The target is a DUF6894 domain-containing protein from Bradyrhizobium, and the sequence shown may be one domain of it. Its site combines one face of a helix with a neighboring strand and loops. The binder is a nanobody, numbered sequentially along its chain rather than by an antibody scheme. All structures and changes in binding here are computed, not measured.

Target sequence: MRRYFFDQREGDEMIPDEQGIDLVSIEAMLHEATLALAHLAKDEIRLCTIDAPARRLAINVRDEDGSVLRATFTFEIRRFQ

Starting nanobody: QVQLVESGGGLVQAGGSLRLSCAASGYTSDDLVYGWFRQAPGKEREGVAAMYVSTGVPLYADSVKGRFTISRDKGKNTVYLQMDSLKPEDTATYYCAAYDVFAIRGRTQQWGQGTQVTVSS

Folding the sequences together gives this model.
Amino acid sequence: MRRYFFDQREGDEMIPDEQGIDLVSIEAMLHEATLALAHLAKDEIRLCTIDAPARRLAINVRDEDGSVLRATFTFEIRRFQ
Amino acid sequence: QVQLVESGGGLVQAGGSLRLSCAASGYTSDDLVYGWFRQAPGKEREGVAAMYVSTGVPLYADSVKGRFTISRDKGKNTVYLQMDSLKPEDTATYYCAAYDVFAIRGRTQQWGQGTQVTVSS
């Protein structure tokens, strides 16, 4: 069992996960990161507009020993001209 | 607040079976994650199984794969751990834990009080 922390990131802004959660396996940690990213993306893309700069969203996973992995989602809407 | 109640522990002979239950109250979301953890005397708490309610995905520690099955009662906030082919090394206090997967900021993993499983040889 390990405690993992799932920090939310957009560009240079970051919201740290101060509490973390205890997970049963590395497989659970991977599943958690992808679900958290999907949820974050769902909320953020509601606010997108045409030709706005690309939105880069991430979940940074850490444990007591440091950074483990980063799951990233990039979204933009551009016109063809 | 959220409360978790484990039940179904007991004494069983090696090779036997038990079914643990975890009932959650105070949750209003279908985005729960349940986890089963265990702790034997003098050892660190270890993960056993997890259930992601939104996706239906079960996950297991390698030591219990093929012997333990996590399942959920549709329409209730109740999760089960079916433990088959029990071994003396499965003897431990078993804890249920839960959290809302979509409440990352400020979320807290909640723990039950535990239920004892003892497997005799």

At the outset, the nanobody's CDR2 lies along the target's helix from Glu27 to Leu35. CDR3 reaches from the target's Gln19 and Ile21 across Glu32 to His39, while the framework residues Phe37, Arg45 and Trp111 cover the target's Met1 and Asp22 to Val24. Every replacement is in the nanobody, and each mutant is built on and compared with the current lead, initially the starting design.

What happens when CDR3 receives I104L and Q109P? The mutant comes out behind in the prediction, with no reliable bound structure. In the lead, Ile104 touches the target's Ala36, while Gln109 lies against the target's Ile21 and Asp22 and hydrogen-bonds to the Asp22 backbone. Proline has no backbone NH or polar side chain, so it may disrupt this pairing, though the two replacements are not separated here.

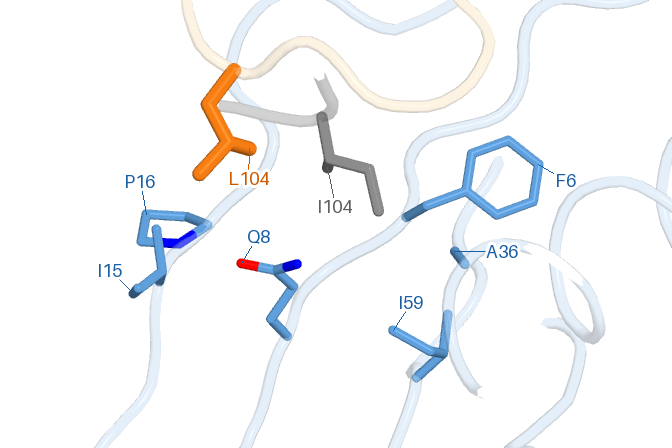
I104L near the target's Phe6, Gln8 and Ala36, with the old side chain gray, the new one orange and target residues blue. Throughout, dashed lines are the polar contacts of just the one model drawn; the text follows the consensus of the predictions, so the two can differ.

How does L59S in CDR2 fare alongside F102W and G106N in CDR3? The set is expected to reduce affinity sharply, and the model cannot place the nanobody with confidence. The lead's Leu59 covers the target's Glu27, Ala28 and His31, Phe102 meets the target's His39, and Gly106 only grazes the target's Gln19. Serine may be too short to cover the helix, or tryptophan too large for its place.

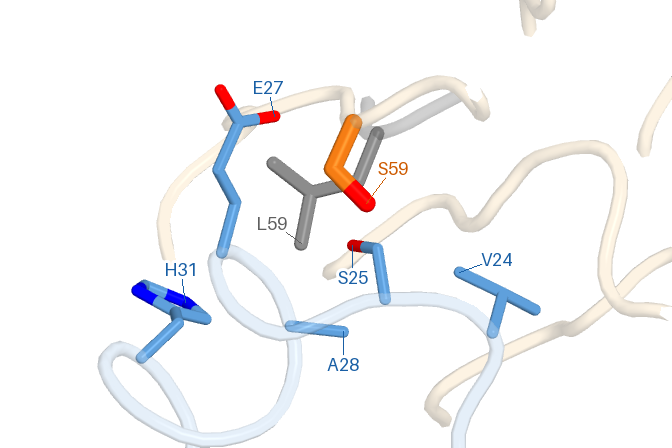
L59S beside the target's Glu27, Ala28 and His31.

What if I104L is paired with S29N in CDR1? Predicted affinity is essentially unchanged, and the lead stays. Neither serine nor asparagine at 29 holds a steady contact, and Leu104 trades the target's Ala36 for Gln8. Leucine appears tolerable, which points to the proline as the likelier problem in the first mutant.

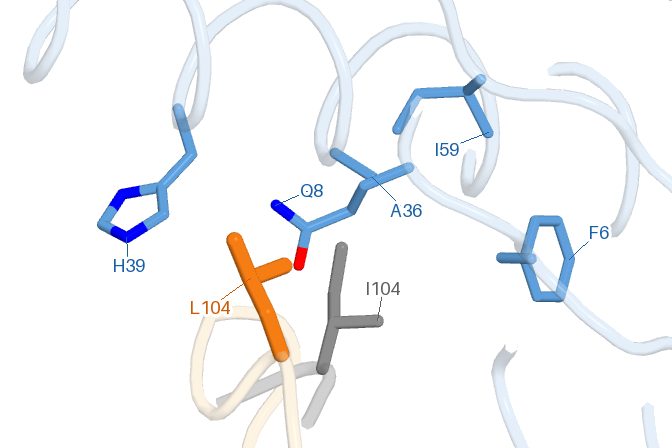
I104L among the target's Phe6, Gln8 and Ala36.

What follows from Y52D and T55Q in CDR2, with Q109K in CDR3? This mutant comes out far behind in the prediction and has no dependable pose. The lead's Tyr52 rests on the target's His31 and Leu35 and hydrogen-bonds to Glu32 and the Ala28 backbone. Its Thr55 bonds to His31 and touches Leu35. Aspartate removes the ring and brings a negative charge near Glu32, a plausible cost, but the bonds made by Thr55 and Gln109 are also at risk.

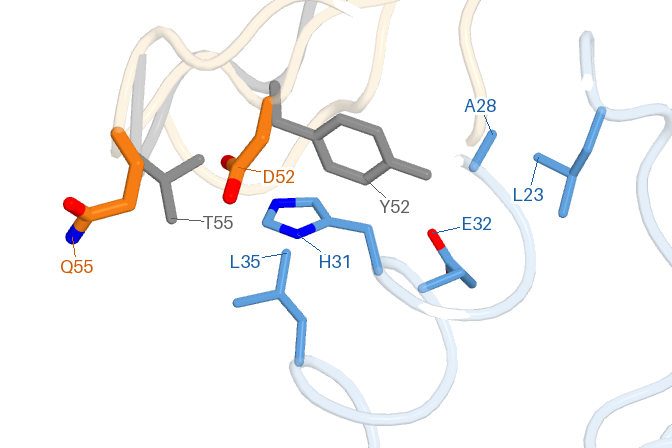
Y52D and T55Q laid onto the earlier design's pose, near the target's Ala28, His31, Glu32 and Leu35.

What do the CDR2 replacements A50F and L59H do? They are expected to reduce affinity greatly, and no trustworthy complex emerges. The lead's small Ala50 sits against the target's Val24, where a phenyl ring may not fit. Histidine also changes the shape and polarity of the side chain covering the target's Glu27 and Ala28.

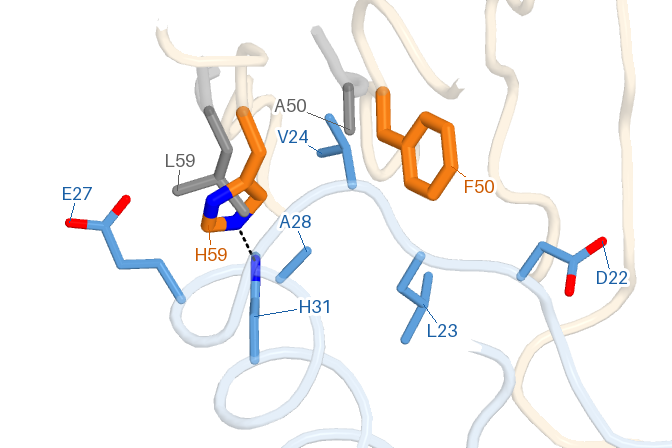
L59H and A50F near the target's Val24, Glu27, Ala28 and His31.

How does CDR3 respond to Y99H and I104M? The pair is expected to enhance affinity, and this mutant becomes the current lead. His99 gives up tyrosine's contact with the target's Leu23 but still touches Ile21 and hydrogen-bonds to Glu32. The flexible Met104 reaches the target's Phe6 and Gln8 as well as Ala36. The nanobody's Tyr52 and Thr55 also gain contact with the helix, so the smaller ring at 99 may let the surfaces settle closer.

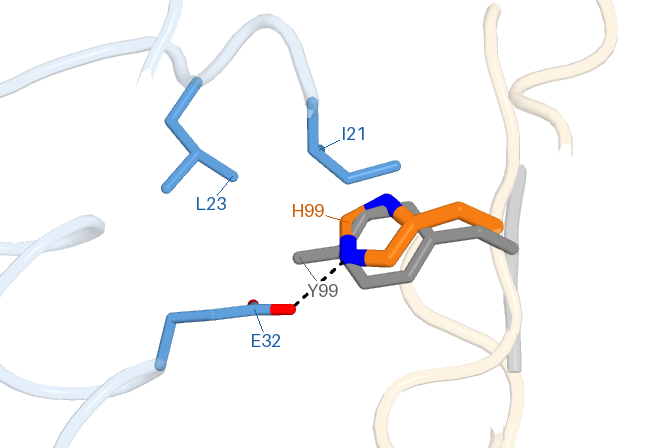
Y99H beside the target's Ile21, Leu23 and Glu32.

Where do H99L, M104W and Q109L, all in CDR3, leave the design? It falls far behind in the prediction, without a credible binding mode. Leucine side chains cannot hydrogen-bond as histidine and glutamine can near the target's Glu32 and Asp22. Tryptophan may also crowd the space that methionine occupies between the target's Phe6 and Ala36.

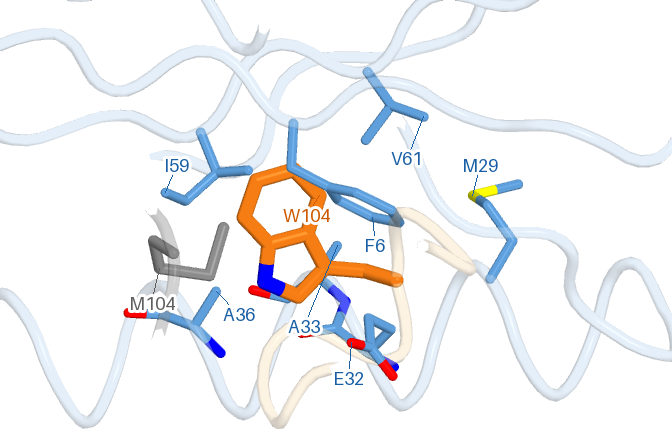
M104W laid onto the earlier design's pose, near the target's Phe6, Glu32 and Ala36.

What is the effect of H99Y with F102Y? A large reduction in affinity is expected. Tyr99 regains the target's Leu23 and keeps the bond to Glu32, while Tyr102 retains the target's His39 but loses the Leu35 contact that phenylalanine makes in the lead. These modest shifts do not explain the size of the drop.

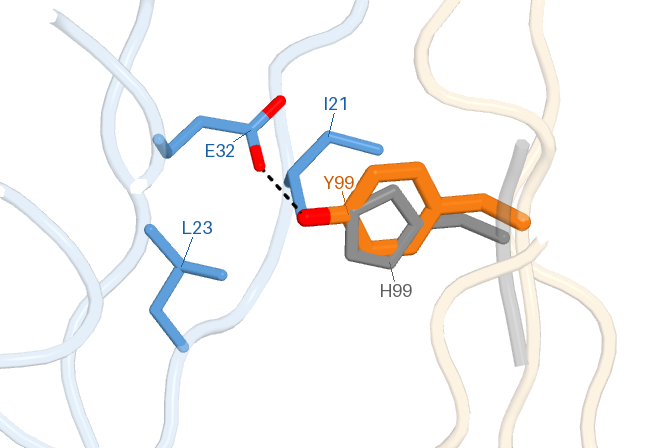
H99Y near the target's Ile21, Leu23 and Glu32.

And if H99Y comes with M104L and G106N? The mutant comes out behind in the prediction. Tyr99 again adds the target's Leu23, Leu104 keeps Gln8 but loses Phe6 and Ala36, and Asn106 merely brushes the target's Gln19. Both returns to tyrosine trail the lead, suggesting that histidine suits position 99, although neither tests it alone.

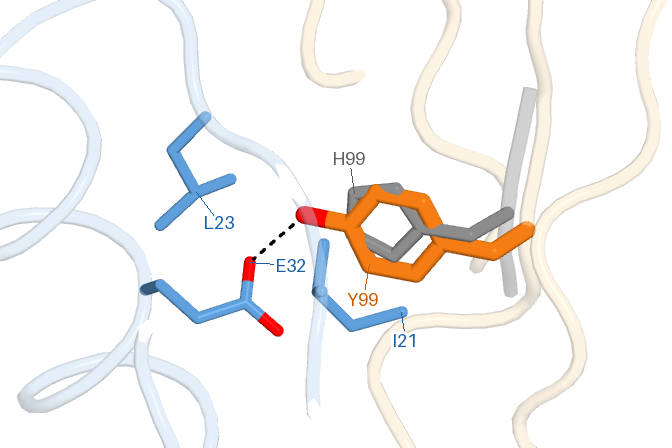
H99Y with the target's Ile21, Leu23 and Glu32.

How do Y52T and L59R play out in CDR2? Together they are expected to reduce affinity substantially. Thr52 touches and hydrogen-bonds to the target's His31 but lets go of Ala28, Glu32 and Leu35. Arg59 keeps the target's Glu27 and Ala28 while losing His31. The nanobody's Thr55 and Val57 also lose helix contacts, and its Lys65 loses a salt bridge to Glu27. The ring at 52 probably helps seat the whole loop.

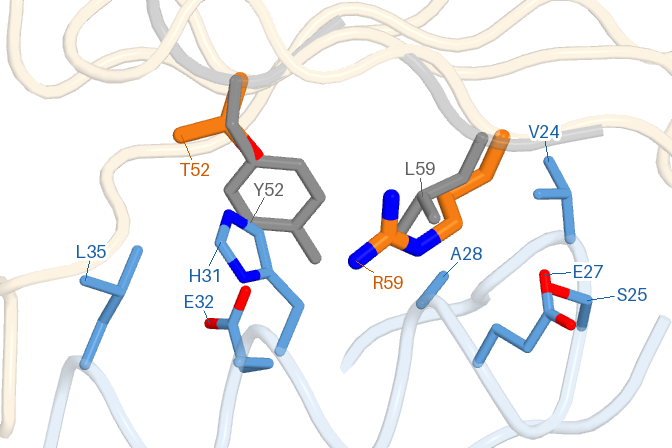
Y52T and L59R along the target's Glu27, Ala28, His31, Glu32 and Leu35.

What about Y52L with F102E? This pair comes out behind in the prediction. Leu52 keeps the target's His31 and Leu35 but loses Ala28 and Glu32, and the nanobody's Thr55 comes away from the helix. Glu102 leaves Leu35, hydrogen-bonds to the target's His39 and forms a salt bridge with Lys42. Those new polar links apparently cannot offset the reduced coverage of the helix.

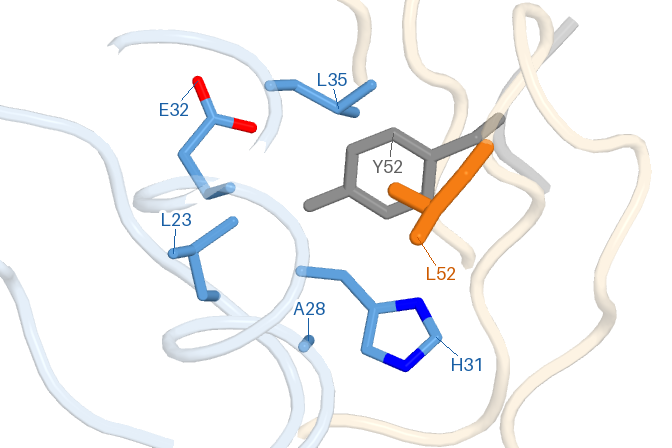
Y52L near the target's Ala28, His31, Glu32 and Leu35.

What results from combining Y52F, V57L and F102Y? The mutant comes out ahead in the prediction and becomes the current lead. Phe52 covers the target's Ala28, His31, Glu32 and Leu35 without tyrosine's hydrogen bonds, suggesting that the ring matters more than the hydroxyl. Leu57 touches the target's His31, as valine does. Tyr102 keeps His39 and adds a hydrogen bond to the target's Asp43, and the nanobody's Asp31 now bonds to His39, although the Lys65 salt bridge is lost. Since F102Y also appears in a mutant that trails badly, it cannot be credited alone.

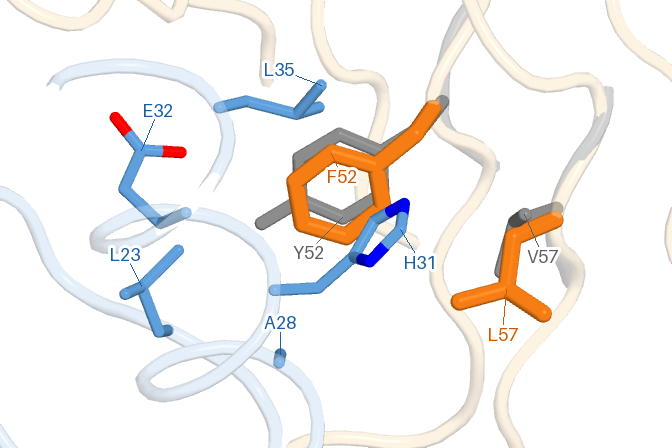
Y52F and V57L beside the target's Ala28, His31, Glu32 and Leu35.

How does CDR2 take A50R and S54T? Affinity is expected to fall steeply, and the model finds no convincing placement. The lead's Ser54 only skims the target's Leu35, and threonine is a small change. The likelier cause is the long, charged arginine replacing alanine against the target's hydrophobic Val24.

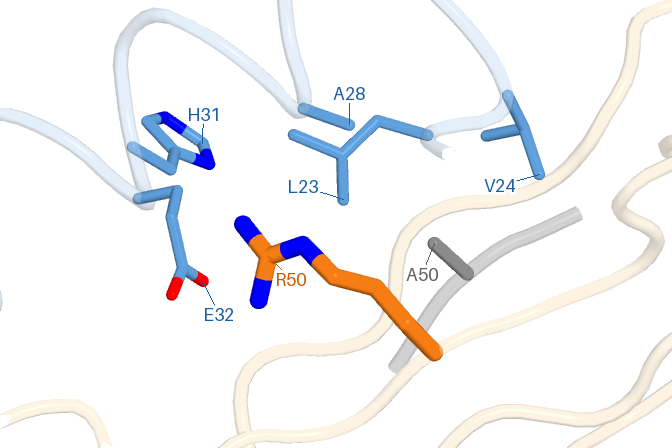
A50R near the target's Leu23, Val24 and Ala28.

What difference do V101T and Y102F make in CDR3? The mutant comes out about level in the prediction, and the lead is kept. Thr101 retains the target's Leu35 but loses Glu32. Phe102 stays against the target's His39 without the bond to Asp43, and the bond from the nanobody's Asp31 disappears too. Neither bond seems essential.

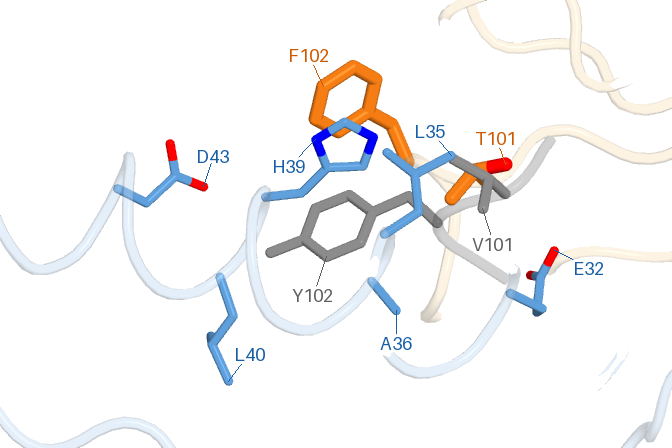
V101T and Y102F along the target's Glu32, Leu35, His39 and Asp43.

What happens with L59E and G106N? They are expected to enhance affinity, and both are carried forward in the new lead. Glu59 preserves leucine's contacts with the target's Glu27 and Ala28 and adds a hydrogen bond to His31. Its methylene groups plausibly cover the helix while its carboxylate reaches the histidine. Asn106, like glycine, scarcely meets the target's Gln19, so the contacts point to Glu59 without isolating it.

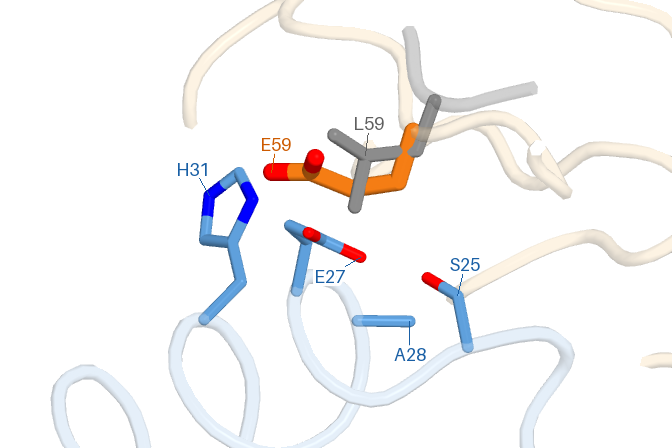
L59E beside the target's Glu27, Ala28 and His31.

How do Y102S and M104R compare with this lead? Expected affinity is about the same, so neither is retained. Ser102 still touches the target's His39 but loses Asp43. Met104 has no steady contact in this lead, whereas Arg104 hydrogen-bonds to the target's Gln8 and forms a salt bridge with Asp43. The gain at one position may balance the loss at the other.

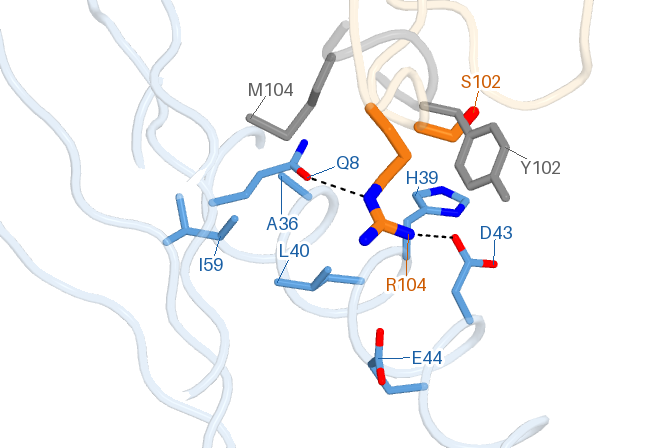
M104R and Y102S near the target's Gln8, His39 and Asp43.

What comes of V33H in CDR1, S54M in CDR2 and R107I in CDR3? The mutant lands far behind in the prediction. His33 gains a hydrogen bond to the target's Glu32, which valine hardly reaches, and Met54 stays marginal to Leu35. Ile107 touches the target's Ile21 but gives up arginine's salt bridges to Asp17 and Glu32. Removing the positive charge between those acids is a likely cost, though the nanobody's Asp31, Phe52 and Thr55 also lose helix contacts.

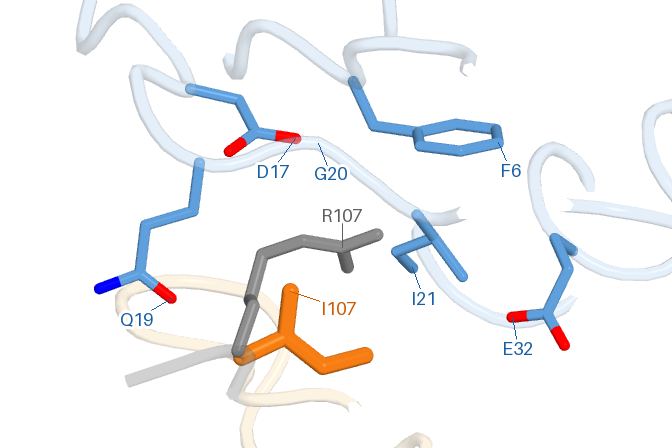
R107I among the target's Asp17, Ile21 and Glu32.

What is the outcome of A50L with Q109N? A marked reduction in affinity is expected. Leu50 adds the target's Leu23 to Val24, but the framework's Phe37 loses its hold on Asp22, Leu23 and Val24. The shorter Asn109 loses the bond to the target's Asp22 backbone and only brushes Ile21. Leucine may wedge the surfaces apart, and asparagine may fall short of the strand.

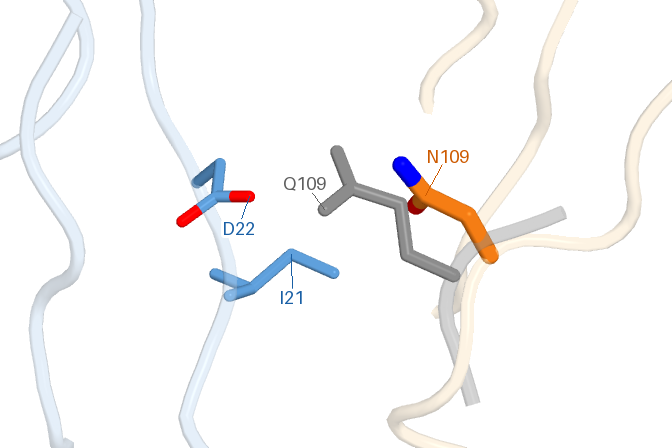
Q109N beside the target's Ile21 and Asp22.

The best design overall carries Y52F, V57L, L59E, Y99H, F102Y, I104M and G106N. It comes out far ahead of the start in the prediction, with a confidently modelled interface.

Final nanobody: QVQLVESGGGLVQAGGSLRLSCAASGYTSDDLVYGWFRQAPGKEREGVAAMFVSTGLPEYADSVKGRFTISRDKGKNTVYLQMDSLKPEDTATYYCAAHDVYAMRNRTQQWGQGTQVTVSS

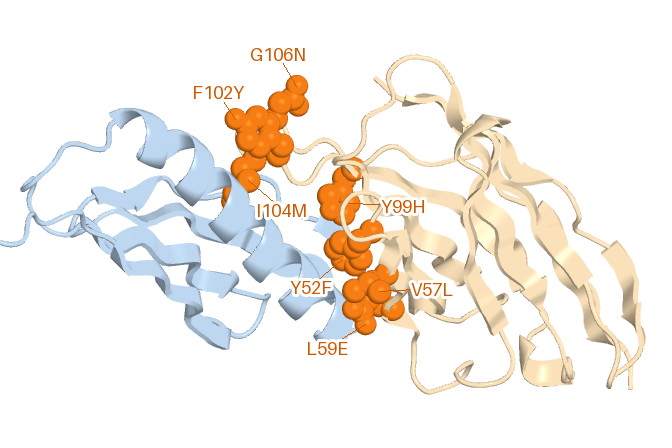
The whole final complex, with the target pale blue, the nanobody pale orange and side chains that differ from the start as orange spheres.

What does this target want from a binder? Every mutant combines replacements, so preferences at single positions are inferences. Along the target's helix, the predictions favor an aromatic ring at nanobody position 52, spread over Ala28, His31, Glu32 and Leu35, with Thr55, Leu57 and Glu59 gathered around His31. They favor His99 and Arg107 as partners for the target's Glu32, with the arginine also reaching Asp17. At the target's strand, they favor Gln109 bonded to the Asp22 backbone and a small Ala50 that leaves room for the framework's Phe37. Positions 102 and 104 accept more varied chemistry, though the mutants with tryptophan at either fare poorly. The changes to avoid, on these predictions, are bulk at 50, loss of the ring at 52, loss of the positive charge at 107 and substitution of Gln109, even when the mutant gains a new contact nearby.